User: A proline sits on a loop of this target, between a lysine and a phenylalanine. What surrounds it? The target is a response regulator transcription factor from Peptoniphilaceae, possibly just one domain.

Target: MNRILIVEDELDLANIIKDYLEKELYEVEICSQGDEAIEIFDKFKPSLVILDLMLPGMNGYEICQNIRIKSTIPILILSAKIDEFDKVKGLDLGADDYITKPFRPRELLARVNAQLRRSQVFNKENLEIIEIENIRIYTKEYKVEKDGRDLDLSRNEFELLIFLSKNPRQ

Starting 72-residue minibinder: MTEEERERAKAEMLELLKEAEEEGADPRDPEYLERQVIRKYFPGIKDRDEKIEAYEILYEVLMDFIDEMNRR

Modelled complex:
Amino acid sequence: MNRILIVEDELDLANIIKDYLEKELYEVEICSQGDEAIEIFDKFKPSLVILDLMLPGMNGYEICQNIRIKSTIPILILSAKIDEFDKVKGLDLGADDYITKPFRPRELLARVNAQLRRSQVFNKENLEIIEIENIRIYTKEYKVEKDGRDLDLSRNEFELLIFLSKNPRQ
Amino acid sequence: MTEEERERAKAEMLELLKEAEEEGADPRDPEYLERQVIRKYFPGIKDRDEKIEAYEILYEVLMDFIDEMNRR
């Protein structure tokens, strides 16, 4: 189950967002204090962060930077001001997407879903490596390991394996 | 929610927005306007699905209200 951290000081809004996400079966945690965000991030280990830039305590830009130092998970910026988005981009803080407030709830959910799908495809090991159980597929090297041992596959067998690994149990 | 209930919610939210505009230090701030309605209208909603639907209604009302303010 994907875990989503909401960093938002307006609890009523944060709970509305949480209600939307939990209806889609996400596990959700809310952080309403900027200076607690990194500690909660480390404990909760979210798959995506929804981050409001205007928080009491720690600046939202700093939170974005601190997360990006240690993680590549999607960060979705939530802000009322367009110039805040430009500043994030200009500082190259590594945010993945943004939503303006007030927001259309279905748009927020769609962006969360899109970012999580993209992240799962492009995790740090799967851009060139596909792992299924005890099998590791090195897609660019045309190499397969099972329990750490190389398998000798023909090219046709390898290509079939890659095709099947992208559509498991469908 | 019936169409009648939806129209009643819209009217109540619009009234709250007008009050917030008159009382706000920065009445054109969409975040401030949204917060005032959420604080006054949403505490009475205990059902999750009703709360979600109410927020969808608020989005529609608030965007129309902001558009109207910008044309003044």

Reply: That is the target's Pro102. The site combines its loop with a helical face carrying Leu13, Ile16 and Tyr20, bordered by charged residues. The binder meets it with its second and third helices. All structures and binding effects here come from computation, not experiment.

User: What do Tyr59→Trp and Leu62→Trp do in the binder's third helix?

Reply: Predicted binding is greatly reduced. Originally both residues rest on the target's Pro102, and Tyr59 also reaches Phe103 and Arg104. The new design has no reliable placement, perhaps because the tryptophans crowd that loop.

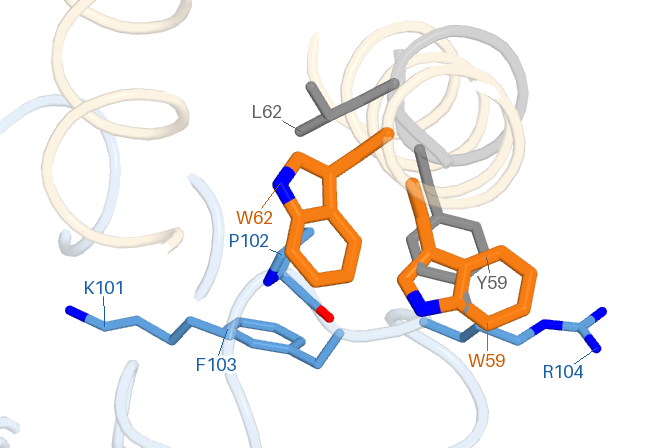
Tyr59→Trp and Leu62→Trp by target residues Lys101 to Arg104, with old side chains gray, new ones orange and the target's blue. Only one of the repeated predictions is pictured each time, with dashes for its possible hydrogen bonds; the text follows the consensus of the predictions, so the two can differ.

User: And Glu31→Gln, Glu34→Arg, Tyr55→Gln and Tyr59→Phe?

Reply: This ranks far below the start. The swaps remove the charge that pairs Glu31 with the target's Lys101, and the Tyr55 ring that covers its Leu13, Ile16, Phe103 and Pro105. Either could matter, but the new pose is too uncertain to tell.

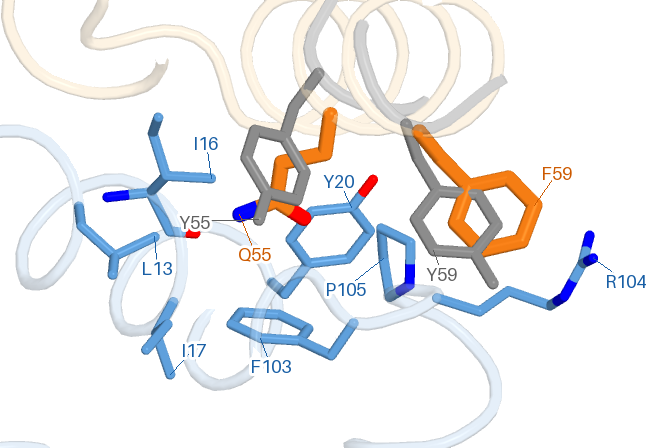
Tyr59→Phe and Tyr55→Gln, overlaid on the earlier pose, near the target's Ile16, Phe103 and Pro105.

User: What about Glu31→Met, Tyr55→His, Tyr59→Met and Leu62→Phe?

Reply: It is predicted to bind much more weakly. Both tyrosines lying against the target's Phe103 are replaced, and methionine cannot pair with its Lys101. No dependable complex emerges.

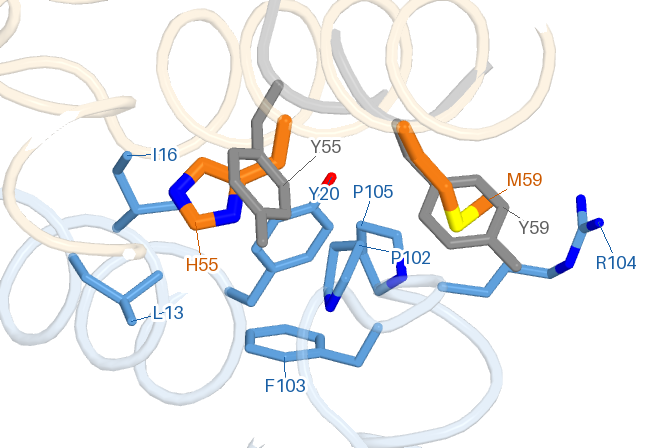
Tyr59→Met and Tyr55→His, superimposed on the earlier pose, by the target's Ile16, Pro102 and Phe103.

User: How do Arg35→Lys, Ile52→Tyr, Tyr59→Met and Met63→Phe fare?

Reply: They come out far behind in the prediction. The binder's Ile52 nestles against the target's Asp19, Tyr20 and Lys23, where a ring may fit poorly. With several swaps and no settled pose, that remains a guess.

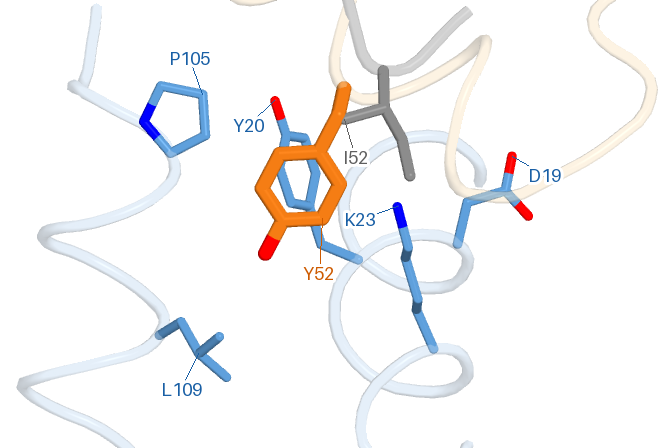
Ile52→Tyr, placed on the earlier pose, beside the target's Asp19, Tyr20 and Lys23.

User: Next, Arg35→Tyr with Arg48→Leu?

Reply: That scores below the start. The arginines lie against the target's Glu10 and Asp19, respectively, so losing positive charge beside these acids may hurt. The model cannot place this design confidently.

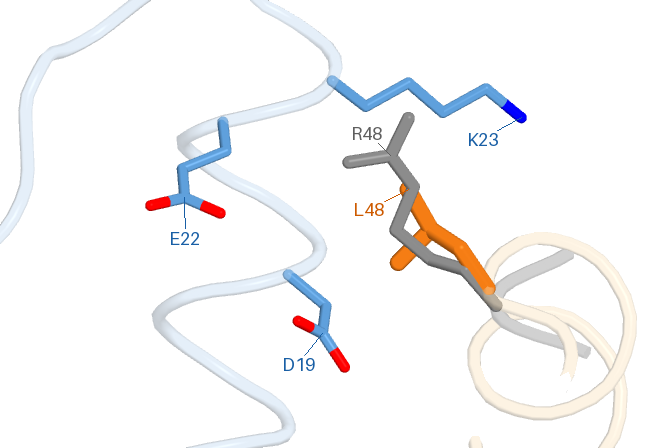
Arg48→Leu near the target's Asp19, Glu22 and Lys23.

User: What happens with Glu34→Met, Arg35→Lys and Ile38→Met in the second helix?

Reply: Predicted binding is improved, and all three swaps carry forward into the best design so far. The positions keep their target partners: Pro102, Glu10 and Asp12, respectively. The binder's Tyr55 gains a hydrogen bond to the backbone of the target's Phe103. Methionine may suit a nonpolar proline better than glutamate does, though the credit is shared.

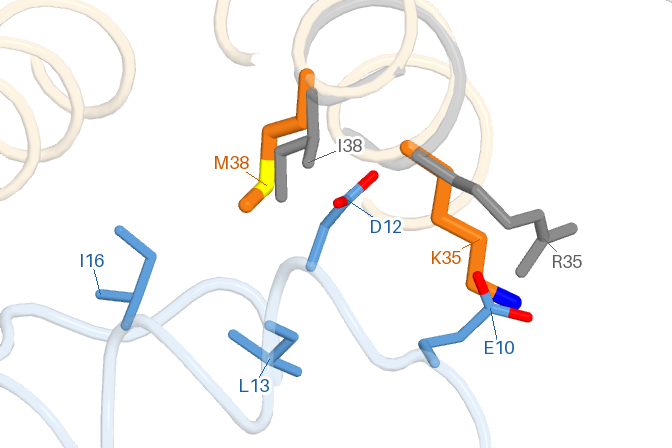
Ile38→Met and Arg35→Lys by the target's Glu10, Asp12, Leu13 and Ile16.

User: Building on that, Lys35→Leu, Phe42→Tyr and Leu62→Phe?

Reply: The design ranks lower. The new side chains still touch the target's Glu10, Ile16 and Pro102, respectively, but the binder's Lys51 loses the target's Ile16 and its salt bridge to Asp19. The binder's Glu31 also leaves the target's Ala80 and nears its like-charged Glu8. The cost may lie in these indirect shifts.

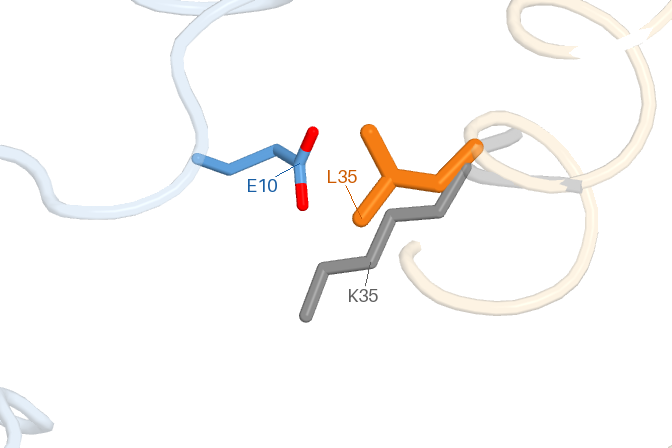
Lys35→Leu beside the target's Glu10.

User: And Lys51→Arg with Ile52→Met?

Reply: This pair is predicted to bind much more tightly, and both swaps join the best design so far. Arg51 keeps the salt bridge to the target's Asp19 while leaving Ile16. Met52 retains the target's Asp19, Tyr20 and Lys23, and restores a backbone hydrogen bond to Tyr20 seen in the starting design. The binder's Met34 now reaches the target's Leu13, although other contacts lapse. Flexible methionine and arginine's broad charged tip plausibly fit this helix well.

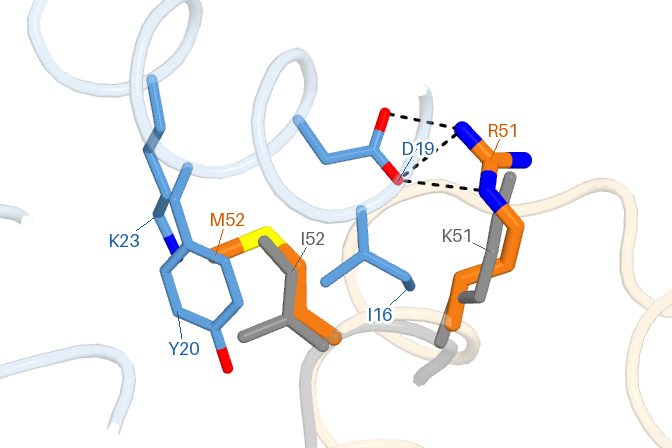
Ile52→Met and Lys51→Arg against the target's Ile16, Asp19, Tyr20 and Lys23.

User: From there, what of Met34→Trp, Met52→Val and Tyr55→Val?

Reply: They score far below the best design so far, with no trustworthy pose. Valine is shorter than either residue it replaces, and lacks the hydroxyl that Tyr55 offers to the backbone of the target's Phe103. Tryptophan also adds bulk by the target's Pro102.

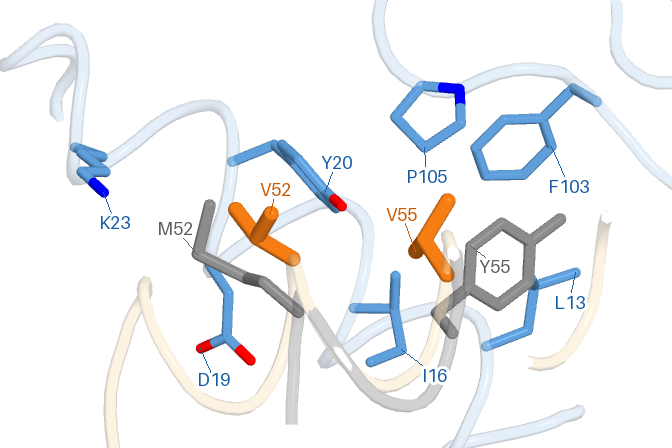
Tyr55→Val and Met52→Val, overlaid on the earlier pose, near the target's Ile16, Tyr20 and Phe103.

User: How about Met34→Phe and Arg51→Lys?

Reply: Predicted binding is reduced. Phe34 keeps the target's Pro102 but misses Leu13, and the binder's Leu62 and Met63 slip off that proline. Lys51 touches the target's Ile16 without bridging to Asp19. The binder's Arg48 picks up the target's Asp19 and Glu22, apparently without making up the difference.

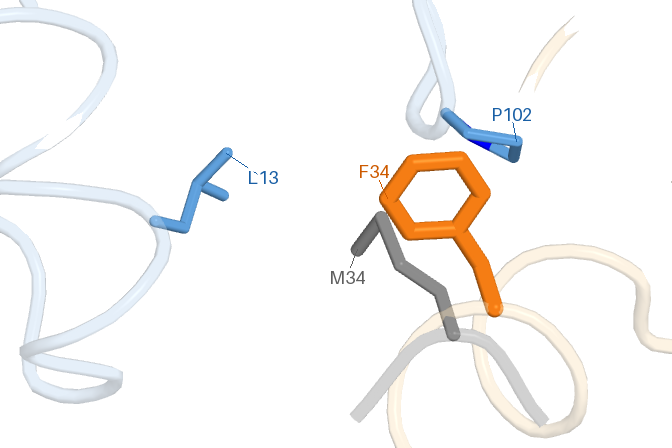
Met34→Phe by the target's Leu13 and Pro102.

User: What follows from Tyr55→Glu and Tyr59→Glu?

Reply: The design ranks much lower. These rings cover a largely nonpolar stretch of the target, including Ile16, Pro102, Phe103 and Pro105, where charged groups would probably be costly to bury. No convincing pose is found.

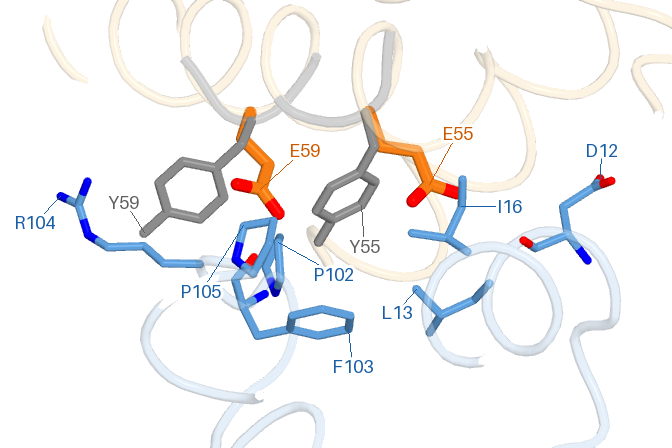
Tyr55→Glu and Tyr59→Glu, set on the earlier pose, near the target's Ile16 and Pro102 to Pro105.

User: And Lys35→Val, Asp49→Arg and Tyr59→Glu?

Reply: That comes out behind in the prediction. Glu59 forms a salt bridge with the target's Arg104 but gives up the tyrosine's packing on the loop. Arg49 loses the aspartate's pairing with the target's Lys23, while Val35 still touches its Glu10. The new bridge seems not to repay the losses.

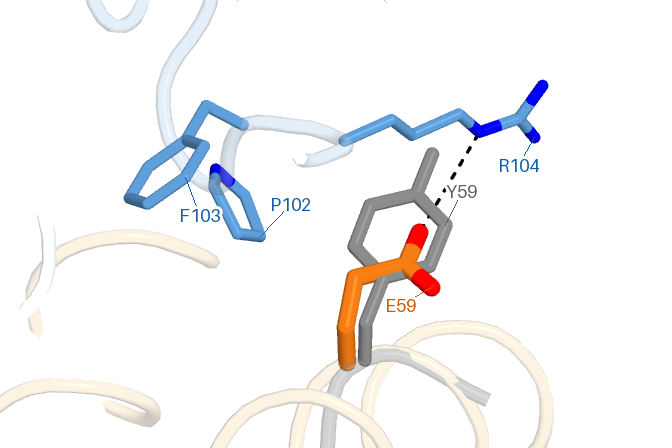
Tyr59→Glu beside the target's Pro102, Phe103 and Arg104.

User: What do Met34→Ile and Arg48→Trp give?

Reply: Much weaker predicted binding, and an unresolved placement. Met34 spans the target's Leu13 and Pro102, which branched isoleucine may not manage. Arg48 lies by the target's Asp19 and Lys23, a charged patch that may suit tryptophan poorly.

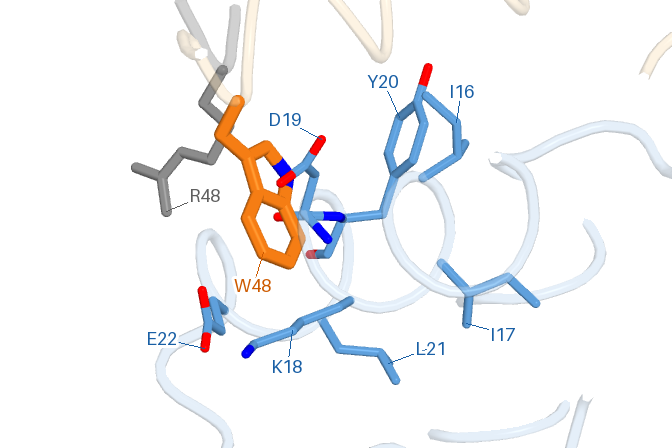
Arg48→Trp, superimposed on the earlier pose, near the target's Asp19, Tyr20 and Glu22.

User: Then Arg39→Lys, Arg48→Tyr, Glu56→Ile and Tyr59→Phe?

Reply: This scores far lower. The binder's Arg39 pairs with the target's Glu10, and its Glu56 hydrogen-bonds to the target's Tyr20. Lysine could keep the former link, but isoleucine's side chain cannot make the latter. Without a credible pose, the cause stays open.

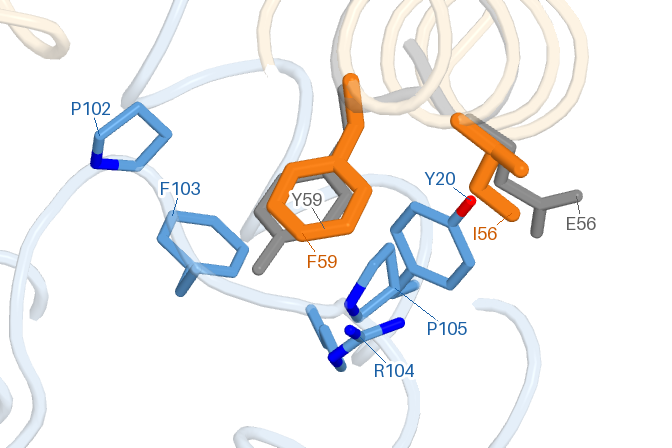
Tyr59→Phe and Glu56→Ile, placed on the earlier pose, by the target's Tyr20, Phe103 and Pro105.

User: Where do Glu31→Asn, Met34→Tyr and Lys35→Glu land?

Reply: Below the best design so far in the prediction. Tyr34 keeps the target's Leu13 and Pro102, but neutral Asn31 touches its Lys101 without a salt bridge. Glu35 leaves the target's Glu10, and the binder's Arg39 loses its bridge to that acid too. Poorer charge matching is a plausible cause.

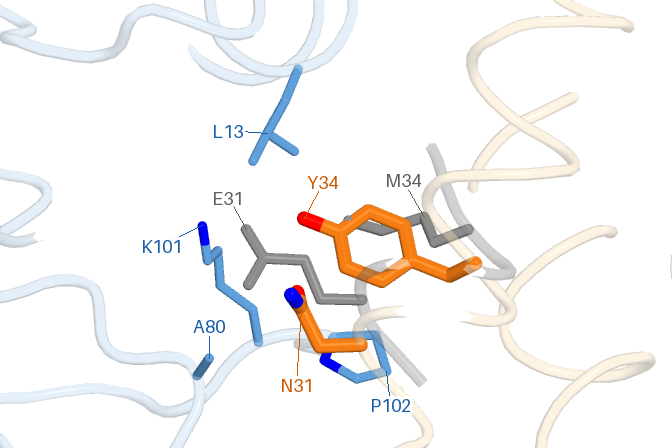
Glu31→Asn and Met34→Tyr by the target's Leu13, Ala80, Lys101 and Pro102.

User: And Met52→Phe with Tyr59→Glu?

Reply: Predicted binding is sharply reduced, and the pose is uncertain. Glu59 allows a defined complex in an earlier design, so suspicion falls partly on a rigid ring replacing methionine against the target's Asp19, Tyr20 and Lys23.

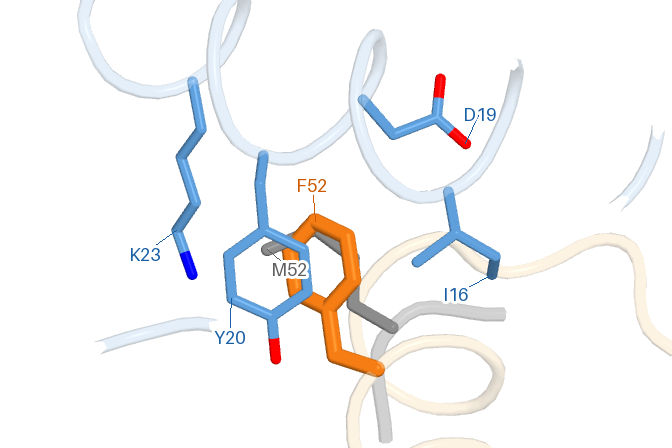
Met52→Phe beside the target's Ile16, Asp19, Tyr20 and Lys23.

User: What about Glu31→Asp, Met38→Arg, Met52→Tyr and Asp67→Glu?

Reply: The design falls far behind in the prediction. Arg38 bridges to the target's Glu10 and Asp12, but the binder's Arg39 loses its own bridge to Glu10. Tyr52 still touches the target's Tyr20, while losing the hydrogen bond and the packing on Asp19 and Lys23. Asp31 holds the target's Lys101 but nears its like-charged Glu10, and Glu67 makes no lasting contact. The new salt bridges apparently cannot offset the disruption.

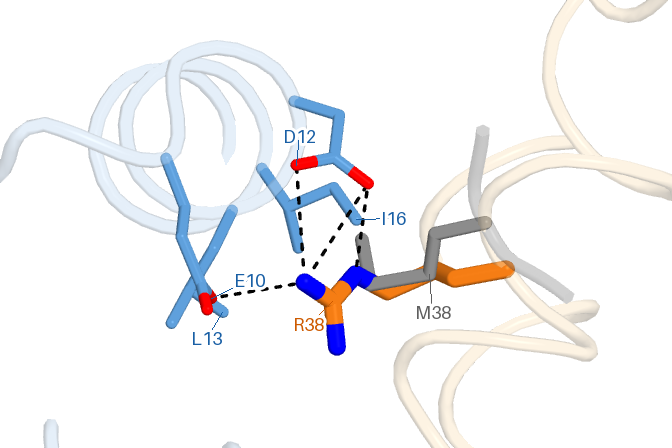
Met38→Arg by the target's Glu10, Asp12, Leu13 and Ile16.

User: How do Arg6→Lys, Glu21→Val, Arg28→Lys and Glu31→Asp fare?

Reply: They rank higher, and all four are kept. Only position 31 steadily touches the target. Shorter Asp31 keeps the target's Ala80 and the bridge to Lys101, and no longer sits near the target's Asp52. Relieved repulsion may help, but the swap is never tested alone and some packing elsewhere is lost, so the contacts explain the gain only partly.

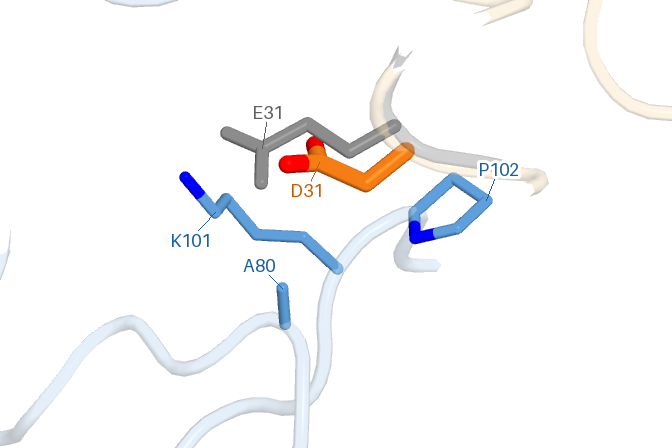
Glu31→Asp beside the target's Ala80, Lys101 and Pro102.

User: Which design is best overall?

Reply: That last one, which ranks far above the start and has a confidently predicted interface. It combines Lys6, Val21, Lys28, Asp31, Met34, Lys35, Met38, Arg51 and Met52.

Final sequence: MTEEEKERAKAEMLELLKEAVEEGADPKDPDYLMKQVMRKYFPGIKDRDERMEAYEILYEVLMDFIDEMNRR

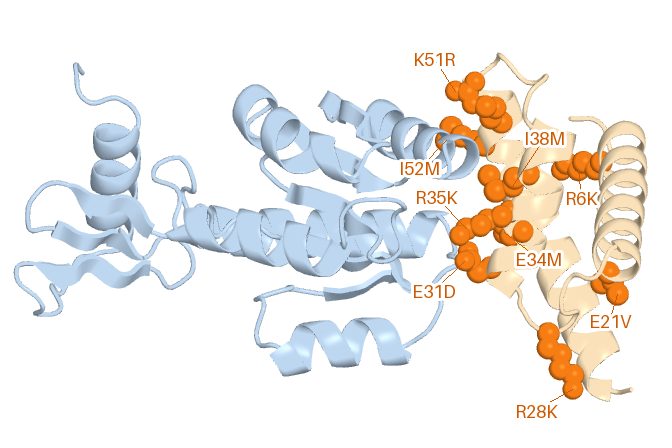
The final complex, with the target pale blue, the binder pale orange and side chains that differ from the start as orange spheres.

User: So what does this target want from a binder?

Reply: The predictions favor a nonpolar center with matched charges around it, though grouped swaps leave individual contributions uncertain.

In the center, the binder's Tyr55 covers the target's Ile16 and Pro105 and hydrogen-bonds to the Phe103 backbone, while the binder's Tyr59 lies along the target's Pro102 to Arg104. The binder's Pro30, Met34 and Leu62 surround that Pro102, and its Phe42 meets the target's Ile16. Flexible methionines are favored at binder position 38, by the target's Asp12, and at 52, against its Asp19, Tyr20 and Lys23.

At the rim, the predictions favor acids at binder positions 31, 49, 56 and 60, facing the target's Lys101, Lys23, Tyr20 and Arg104, respectively. They favor arginine at binder position 39 for the target's Glu10, and at 48 and 51 for its Asp19.

They argue against replacing either central tyrosine, putting aromatic rings at binder positions 34, 48, 52 or 62, or trading close packing for extra salt bridges.